Client: My target is the type IIL restriction-modification enzyme MmeI from Corynebacterium: MDGGNYLFTDDQFREFLSRDPEARQYFHPWIGCKEFLHGYHRRVLWTGDMSPAELEAHPFIAERVKAVHDFRLQSSSTQTVRLAGKPQRFHVENMPDGKSIVVPKVSSERRRYIPLGMIEPETFASDLVFLIPNASLFLFGVLHSEIHNVWMRAVAGRLKSDYRYSAGVVYNNFVFPGVTDKQRKDVEEAAQRVLNARGNYKDVMLADMYDPDDEWMYPELFGAHSELDSAVAQCYGFALDGLEHDEKEQFILSELLTRHAKIVS

The starting nanobody is: EVQLVESGGGVVQPGGSLRLSCAASGSISSNSVMAWYRQAPGKQRELVALIFNTGITVSADSVKGRFTISRVNAKDTVYLQMNSLRPEDTALYYCYMLLFTEDSSRHYWGQGTLVTVSS

Computed backbone of the complex, before any changes:
């Protein structure tokens, strides 16, 4: 709801900086669901910390602030009018101090693994992604495993055919394993190998890497996922090797629900 | 808040069939798991079958191929079709609902319906 005035492509960002090089300090990396999955690079112009004197010193920023202000004031939405001059209210007030896990809120039902990522605290995010703040590599590994994905597919709501990942329904009801220090390290190492393997396929979008029809094209990545799945299964004490697809899902769900019932009883 | 009322139990001969129904007083179409449990005299309560809102089912090994759980969300009703019944299936059968909410999860139990398999 900025009329396109605060979100910049790389080309628009470079063009803006050519006219005002000192404006760089007011730009931040920005990530939404599309940008995360398709590798689009965006930046957001954040003006919330600018004084009137700073705005006066940056006439091209001031022009954008006025355009957003005029766009929002013409809206019939009271919430849109209140947000004039701010790109994302939630993100500004709740910036984490450490790394966050990015989870797309909506995912195709076809995916075996929801593509997850880790972002630095400086990155702004749209309301189309779920952020888990101050996240460890262990947490990333567990959430990026087949066990968590089986859980998500079973309990998530739908937006038409797509899965809707929500904190309350999916994440907060998921039972995490109790682990030894060794098991934690094994999961973290396997999760890191997944992230490293993604880096080996340069110029390939996450959406393409995680298309189930194309997994054969990315053997290093899905080899790393197999190792991660094994490490996470060991944390739960699950013997999943040799189970057919439906048997594995039924076993995982039965075990997770049993443990869930013990925690909430 | 949610009440579960079972019906369809009764006495049946070995090899026979029964269909249990569980009517819920509230919607079962949102983020819920519906299940049937059973408890035979002197035994612990055990899961028979469950069904997620997505249609994925889980059944106990002892009933696989014989019992089928289903749900009709528009009627807020869950069914257990019980075929090829055996004397060891004799038990009090309970409907169960696990409702996931944004805050937590909530559990609801029915009062149970008796199934007796005897000649």
């Amino acid at each position: 709801m900025d009329g396109g005035n605060y979100l910049f492509t790389d080309d628009q960002f470079r063009e803006f900086l050519s006219r005002d090089p000192e404006a760089r300090q007011y730009f931040h990396p920005w990530i939404g669901c599309k940008e995360f999955l398709h590798g689009y690079h965006r930046r957001v112009l954040w003006t919330g910390d600018m004084s009137p004197a700073e705005l006066e010193a940056h006439p091209f920023i001031a022009e954008r602030v006025k355009a957003v202000h005029d766009f929002r004031l013409q809206s019939s939405s009271t919430q849109t009018v209140r947000l004039a001059g701010k790109p994302q209210r939630f993100h500004v007030e709740n910036m984490p101090d450490g790394k966050s896990i990015v989870v797309p809120k909506v995912s195709s039902e076809r995916r075996r693994y929801i593509p997850l990522g880790m972002i630095e605290p400086e990155t702004f995010a749209s309301d189309l992604v779920f952020l888990i703040p101050n996240a460890s590599l262990f947490l990333f590994g567990v959430l990026h495993s087949e066990i968590h994905n089986v859980w998500m597919r079973a309990v998530a709501g739908r937006l038409k055919s797509d899965y809707r990942y929500s904190a309350g329904v999916v994440y907060n009801n998921f039972v995490f394993p109790g682990v030894t220090d060794k098991q934690r390290k094994d999961v973290e190492e396997a999760a890191q190998r997944v992230l490293n393997a993604r880096g080996n396929y340069k110029d390939v979008m996450l959406a393409d890497m995680y298309d189930p029809d194309d997994e054969w094209m990315y053997p290093e990545l899905f080899g790393a996922h197999s190792e991660l799945d094994s490490a996470v299964a060991q944390c739960y004490g699950f013997a999943l090797d040799g189970l057919e697809h439906d048997e594995k899902e039924q076993f995982i769900l039965s075990e997770l629900l049993t443990r869930h019932a013990k925690i909430v009883s | 808040e949610v009440q579960l009322v079972e019906s369809g139990g009764g006495v049946v001969q070995p090899g026979g069939s029964l269909r249990l129904s569980c009517a819920a007083s509230g919607s079962i179409s949102s983020n819920s798991v519906m299940a049937w449990y059973r408890q035979a005299p002197g035994k612990q309560r055990e899961l028979v079958a469950l069904i997620f809102n997505t249609g994925i089912t889980v059944s106990a090994d002892s009933v696989k191929g014989r019992f089928t759980i289903s749900r009709v969300n528009a009627k807020d009703t869950v069914y257990l079709q019980m075929n090829s019944l055996r004397p060891e299936d004799t038990a009090l059968y309970y409907c169960y609902m696990l409702l996931f909410t944004e805050d937590s999860s909530r559990h609801y139990w029915g009062q149970g319906t008796l199934v007796t398999v005897s000649s």

How does it sit?

Consultant: Every structure and binding effect here is computed, not measured. Numbering is sequential along each chain; among the residues we discuss, those above 119 are the target's and the rest are the nanobody's.

The nanobody lies against a mostly helical patch. In CDR2, Phe52 packs against target Ala154, Val155, Leu253 and Leu257. In CDR3, Phe100 meets target Trp151, Val155, Asn173 and His260. This design is our first reference.

Client: What about Asn53→Phe with His107→Leu? Asn53 has no stable contact, and His107 rests on Val264.

Consultant: Predicted affinity is about the same, so the reference stays. Phe53 finds no partner and Leu107 only grazes Val264, while Ser105 gains a hydrogen bond to His260.

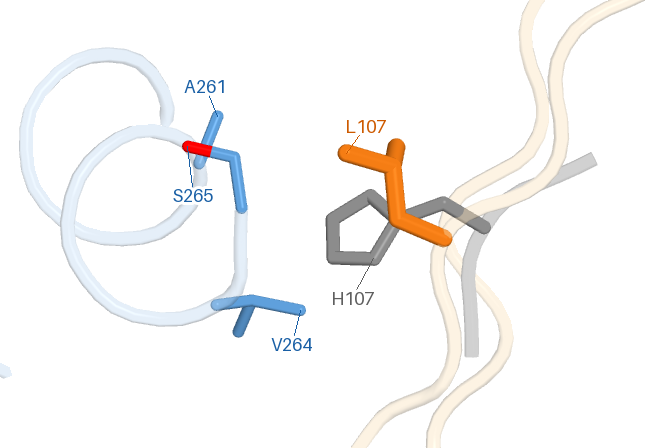
His107→Leu near target Ala261, Val264 and Ser265, with the old side chain gray, the new one orange and target residues blue. These views use one predicted model apiece and draw its polar contacts as dashes; the text goes by what most predictions agree on, which may be fewer bonds.

Client: And Asn31→Asp with Leu98→Phe? They touch Val169 and His260, respectively.

Consultant: This mutant is less likely to bind, by the model. It has no reliable pose, so contacts cannot explain why.

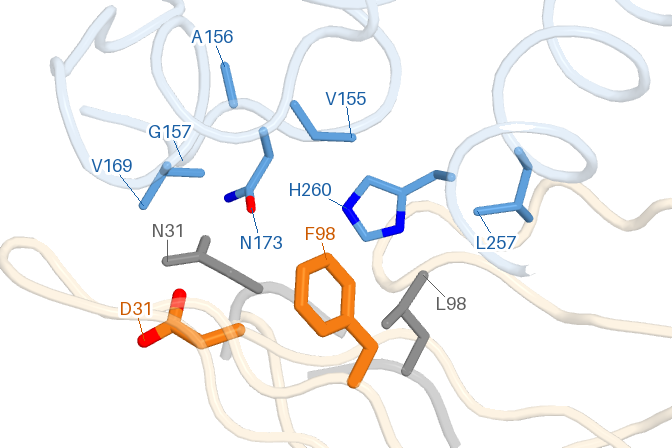
Leu98→Phe and Asn31→Asp, with target Val169, Leu257 and His260.

Client: Take Leu50→Ile, Phe52→Ile, Phe100→Asn and His107→Asp. Leu50 touches Leu257, His107 touches Val264, and both phenylalanines meet the patch around Val155.

Consultant: Predicted affinity falls, and placement is uncertain. Removing both phenyl rings may leave too little hydrophobic contact, but no change is isolated.

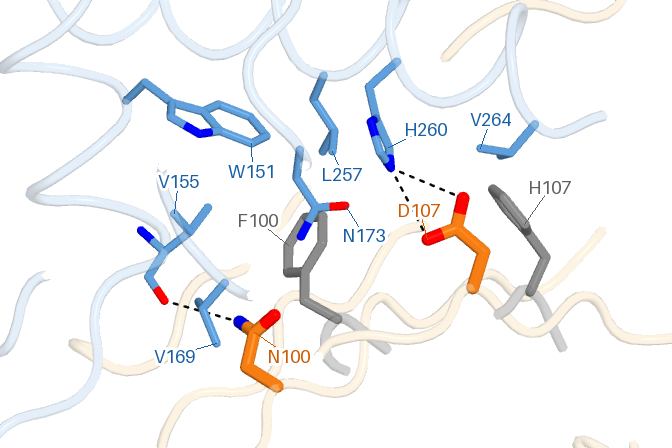
Phe100→Asn and His107→Asp, with target Trp151, Val155, His260 and Val264.

Client: What of Thr57→Lys with Phe100→Met? Thr57's backbone hydrogen-bonds to Gln250, and Phe100 touches Trp151, Val155, Asn173 and His260.

Consultant: Predicted affinity rises sharply, making this the reference. Met100 keeps phenylalanine's partners except His260, while Lys57 only brushes Gln250. Leu47 now reaches Ser254, Phe52 reaches Trp151, and Thr54 bonds to Ala154's backbone. Flexible, hydrophobic methionine may let the interface settle better, though Lys57 could contribute.

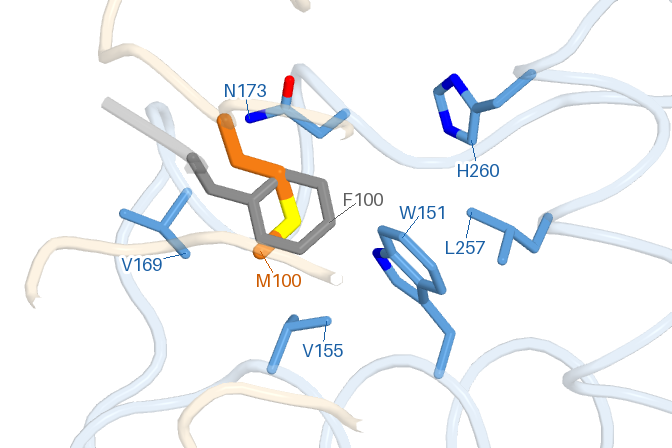
Phe100→Met among target Trp151, Val155, Asn173 and His260.

Client: How about Thr101→Gly and Ser104→Gly? Both lightly touch Asn173, and Thr101 also grazes Gly168.

Consultant: The pair is predicted to weaken binding. The same faint contacts persist, so they offer no explanation; extra loop flexibility may be costly in this sequence.

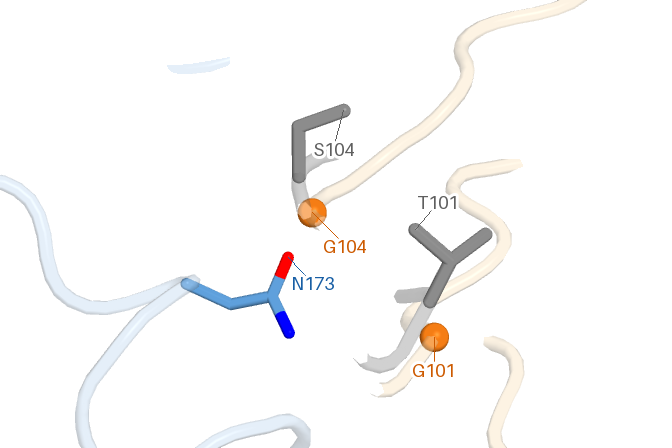
Thr101→Gly and Ser104→Gly near target Asn173.

Client: And Ile56→Val with Glu102→Asp? Ile56 rests on Ala154; Glu102 meets Gly168 and bonds through its backbone to Asn172.

Consultant: Predicted affinity is higher, and both changes enter the reference. Val56 skims Ala154 and Leu253, while Asp102 keeps glutamate's contacts and charge. Each side chain is one carbon smaller, but the contacts do not explain the gain.

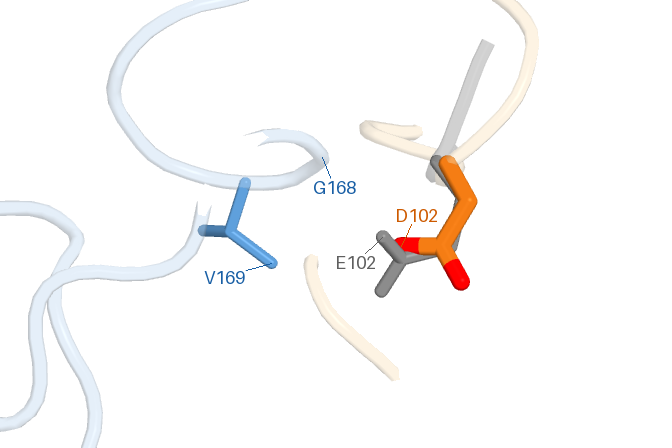
Glu102→Asp beside target Gly168 and Val169.

Client: Consider Phe52→Tyr, Val58→Tyr, Tyr96→Trp and Asp102→Ser. Phe52 sits against Trp151, Ala154, Val155 and Leu253; Val58 meets Gln250 and Leu253; Tyr96 meets Leu257 and Ala261; Asp102 meets Gly168 and Asn172.

Consultant: These are predicted to impair binding severely, and no dependable pose emerges. A hydroxyl in Phe52's nonpolar surroundings, or bulk at 58 or 96, could be responsible.

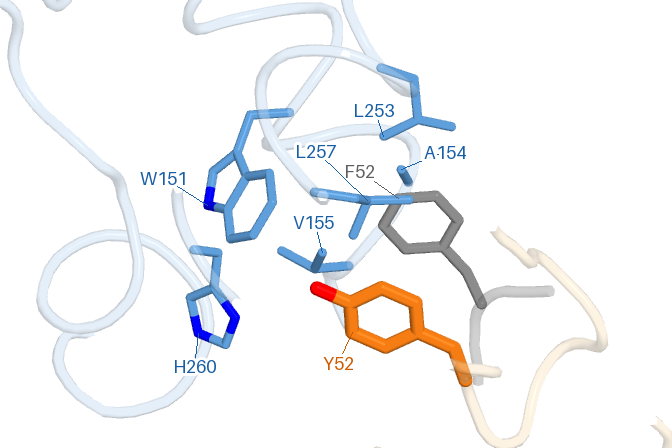
Phe52→Tyr among target Trp151, Ala154, Val155 and Leu253.

Client: What about Thr101→Gly with His107→Gln? Thr101 grazes Gly168 and Asn173; His107 now lies against His260 and Val264.

Consultant: Predicted affinity is much lower. Gly101 keeps the light contacts. Gln107 retains Val264 and bonds to Ala261's backbone, but leaves His260. Framework Tyr37 loses Thr258 and Ala261, and Leu47 loses Ser254, which probably outweighs the new bond.

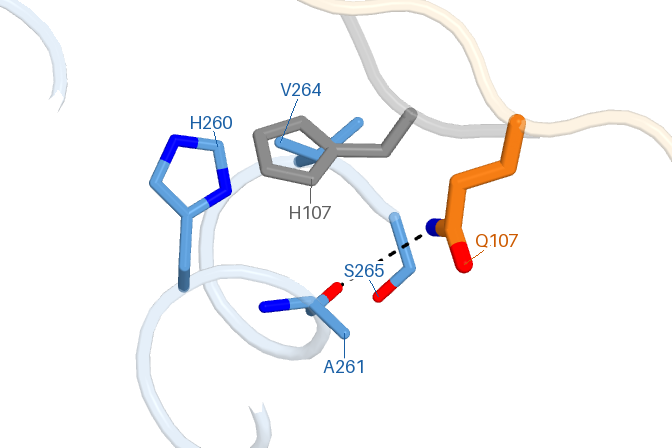
His107→Gln with target His260, Ala261 and Val264.

Client: And Asn53→Glu with Met100→Arg? Asn53 now bonds to Val155's backbone, and Met100 contacts Trp151, Val155 and Asn173.

Consultant: By the model, this mutant is far less likely to bind. Its pose is unresolved, but burying two charges against a largely hydrophobic patch is plausibly expensive.

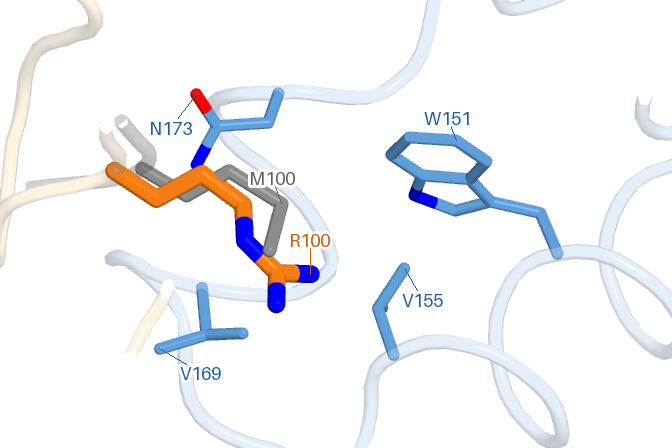
Met100→Arg, overlaid on the reference's pose, with target Trp151, Val155, Val169 and Asn173.

Client: Suppose Met100→Ser, at that same patch, comes with Val33→Phe, where valine touches Leu257?

Consultant: Predicted affinity falls steeply. Ser100 touches Val169 and bonds to Asn173 but gives up Trp151 and Val155; Phe33 adds His260. The pose shifts, bringing Phe52 and Val58 onto Leu257 and breaking Tyr37's bond to Thr258. Serine may underfill the patch, or the new ring may displace the nanobody.

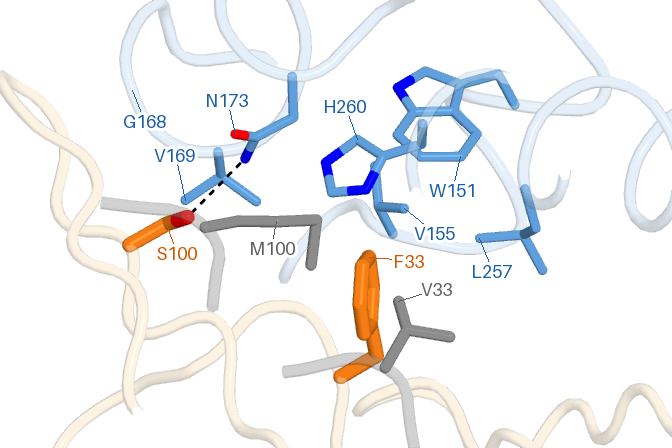
Met100→Ser and Val33→Phe, with target Trp151, Val155, Asn173 and Leu257.

Client: What of Thr101→Gly, Asp103→Ser, Ser104→Gly and Arg106→Ser? Thr101 and Ser104 skim the target around Asn173; the others have no lasting contact.

Consultant: Together they are predicted to improve binding, and this becomes the reference. Contacts hardly change, with Gly101 also brushing Asn172. Since the glycine pair alone is unfavorable in the earlier reference, the serines, or the intervening changes at 56 and 102, may alter how the loop accommodates it.

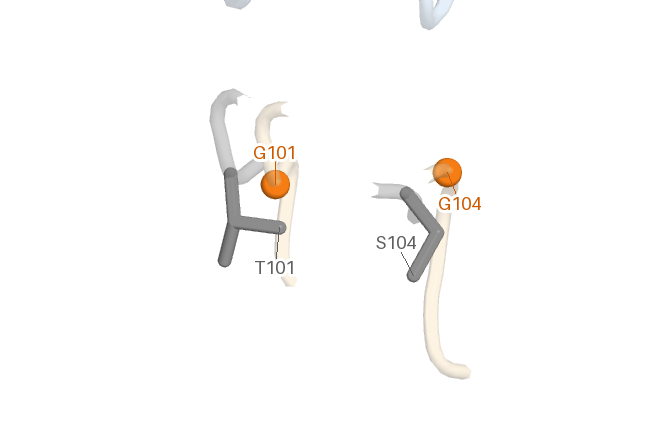
Thr101→Gly and Ser104→Gly, with no target residue close enough to draw.

Client: And Gly101→Leu, Asp102→Glu, Ser103→Asp and His107→Asn? Gly101 grazes Gly168, Asn172 and Asn173, Asp102 bonds to Asn172, and Ser103 has no steady partner. His107 packs against His260 and bonds to its backbone.

Consultant: This set is predicted to weaken binding greatly. Leu101 grazes only Gly168, Glu102 bonds to Ser166 instead, Asp103 stays unengaged, and Asn107 moves to Val264. Tyr37 loses Thr258 and Ala261, and Leu98 loses Leu257, suggesting poorer seating on that helix.

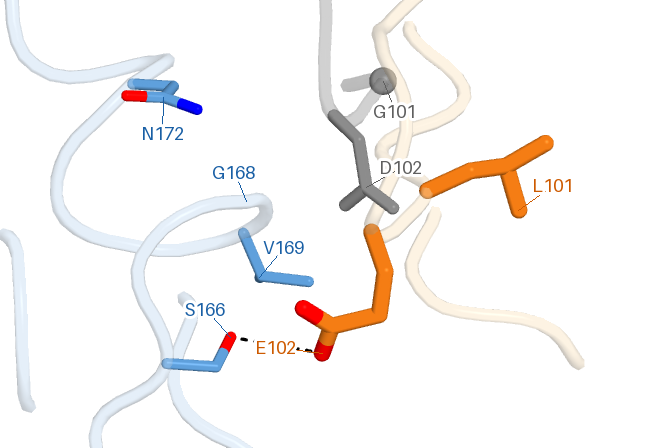
Asp102→Glu and Gly101→Leu near target Ser166, Gly168 and Asn172.

Client: How about Thr54→Ala, Ser59→Thr, Tyr96→Trp and Asp102→Asn? Thr54 and Tyr96 bond to the backbones of Ala154 and Ala261, respectively; Ser59 brushes Gln250, and Asp102 bonds to Asn172.

Consultant: Predicted affinity is far lower. All those hydrogen bonds disappear: Ala54 disengages, Trp96 merely grazes Ala261, and Asn102 rests on Gly168. Thr59 still brushes Gln250, while Tyr37 and Phe52 lose contacts. The missing hydroxyls at 54 and 96 are plausible causes.

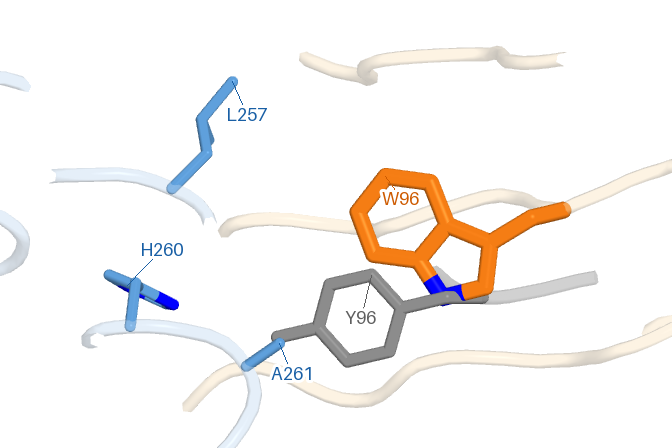
Tyr96→Trp beside target Leu257, His260 and Ala261.

Client: Take Ser29→Phe with His107→Gln. Ser29 has no regular partner, and His107 holds His260.

Consultant: The mutant is much less likely to bind, by the model. Phe29 makes no stable contact, and Gln107 trades His260 for Val264 and Ser265. Tyr37 again loses Thr258 and Ala261, and Tyr96 loses Leu257, so histidine may help seat this side.

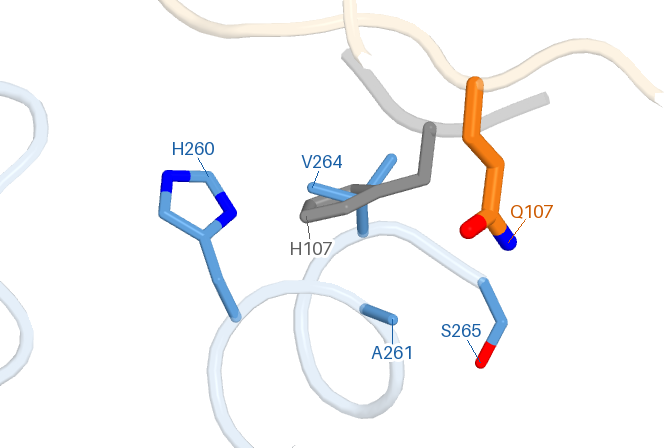
His107→Gln with target His260, Val264 and Ser265.

Client: What about Lys57→Gly, Ser59→Asn, Tyr96→Ser and Ser105→Gly? Lys57 and Ser59 brush Gln250, Tyr96 lies against Leu257 and Ala261 and bonds to the latter's backbone, and Ser105 bonds to Asn173.

Consultant: Predicted affinity falls a long way, and the nanobody cannot be placed reliably. Losing Tyr96's ring and reach, or Ser105's hydroxyl, could account for it, but the four changes cannot be separated.

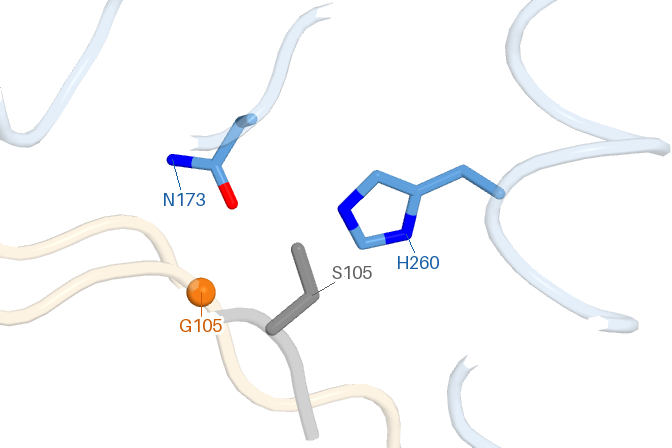
Ser105→Gly near target Asn173 and His260.

Client: And if His107→Gln, beside His260, comes with Ser32→Asn, at a position without steady contact?

Consultant: That is predicted to impair binding. Asn32 stays unengaged, and Gln107 lies on Ala261 and Val264. The pose shifts; Phe52 gains Leu257, but Tyr37 and Leu47 lose contacts. Leaving His260 is again a likely factor, though glutamine never appears alone.

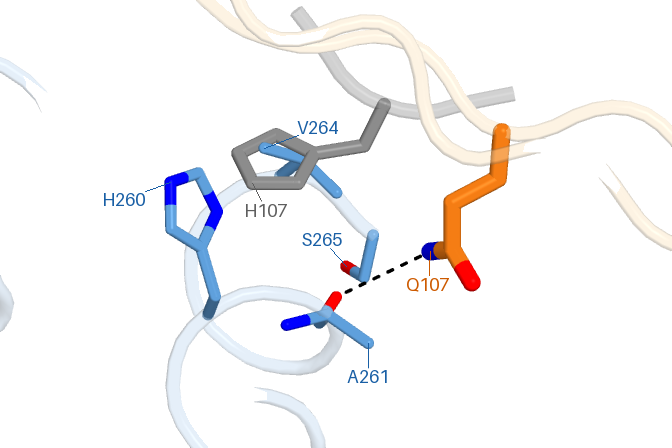
His107→Gln with target His260, Ala261 and Val264.

Client: Which design comes out best?

Consultant: It carries Ile56→Val, Thr57→Lys, Phe100→Met, Thr101→Gly, Glu102→Asp, Asp103→Ser, Ser104→Gly and Arg106→Ser. Its predicted affinity is far higher than the starting design's, and its interface is modelled with confidence. Its sequence is: EVQLVESGGGVVQPGGSLRLSCAASGSISSNSVMAWYRQAPGKQRELVALIFNTGVKVSADSVKGRFTISRVNAKDTVYLQMNSLRPEDTALYYCYMLLMGDSGSSHYWGQGTLVTVSS

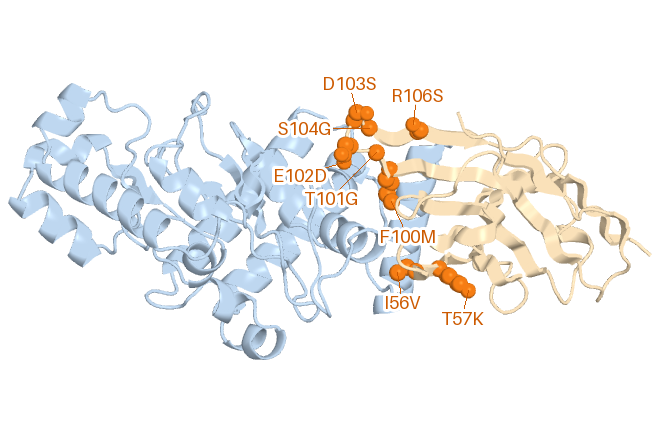
The final complex, with the target pale blue, the nanobody pale orange and the side chains that differ from the start as orange spheres.

Client: So what does this target want from a binder?

Consultant: The predictions favor a hydrophobic center: phenylalanine at 52 and flexible methionine at 100 against target Trp151 and Val155, with Val33, Leu50, Tyr96 and Leu98 around target Leu257. Hydrogen bonds surround it. Asn53, Thr54, Tyr96 and His107 reach the target's backbone, while Tyr37, Ser105 and the backbone of Asp102 bond to Thr258, Asn173 and Asn172, respectively. Small residues at 101, 103, 104 and 106 are favored as a set.

The predictions argue against charged or small polar residues at 100, larger side chains at 33 and 58, and replacing Phe52, Thr54 or Tyr96. Once His107 engages His260, amides there also fare poorly. Every mutant combines changes, so each single-position preference remains an inference.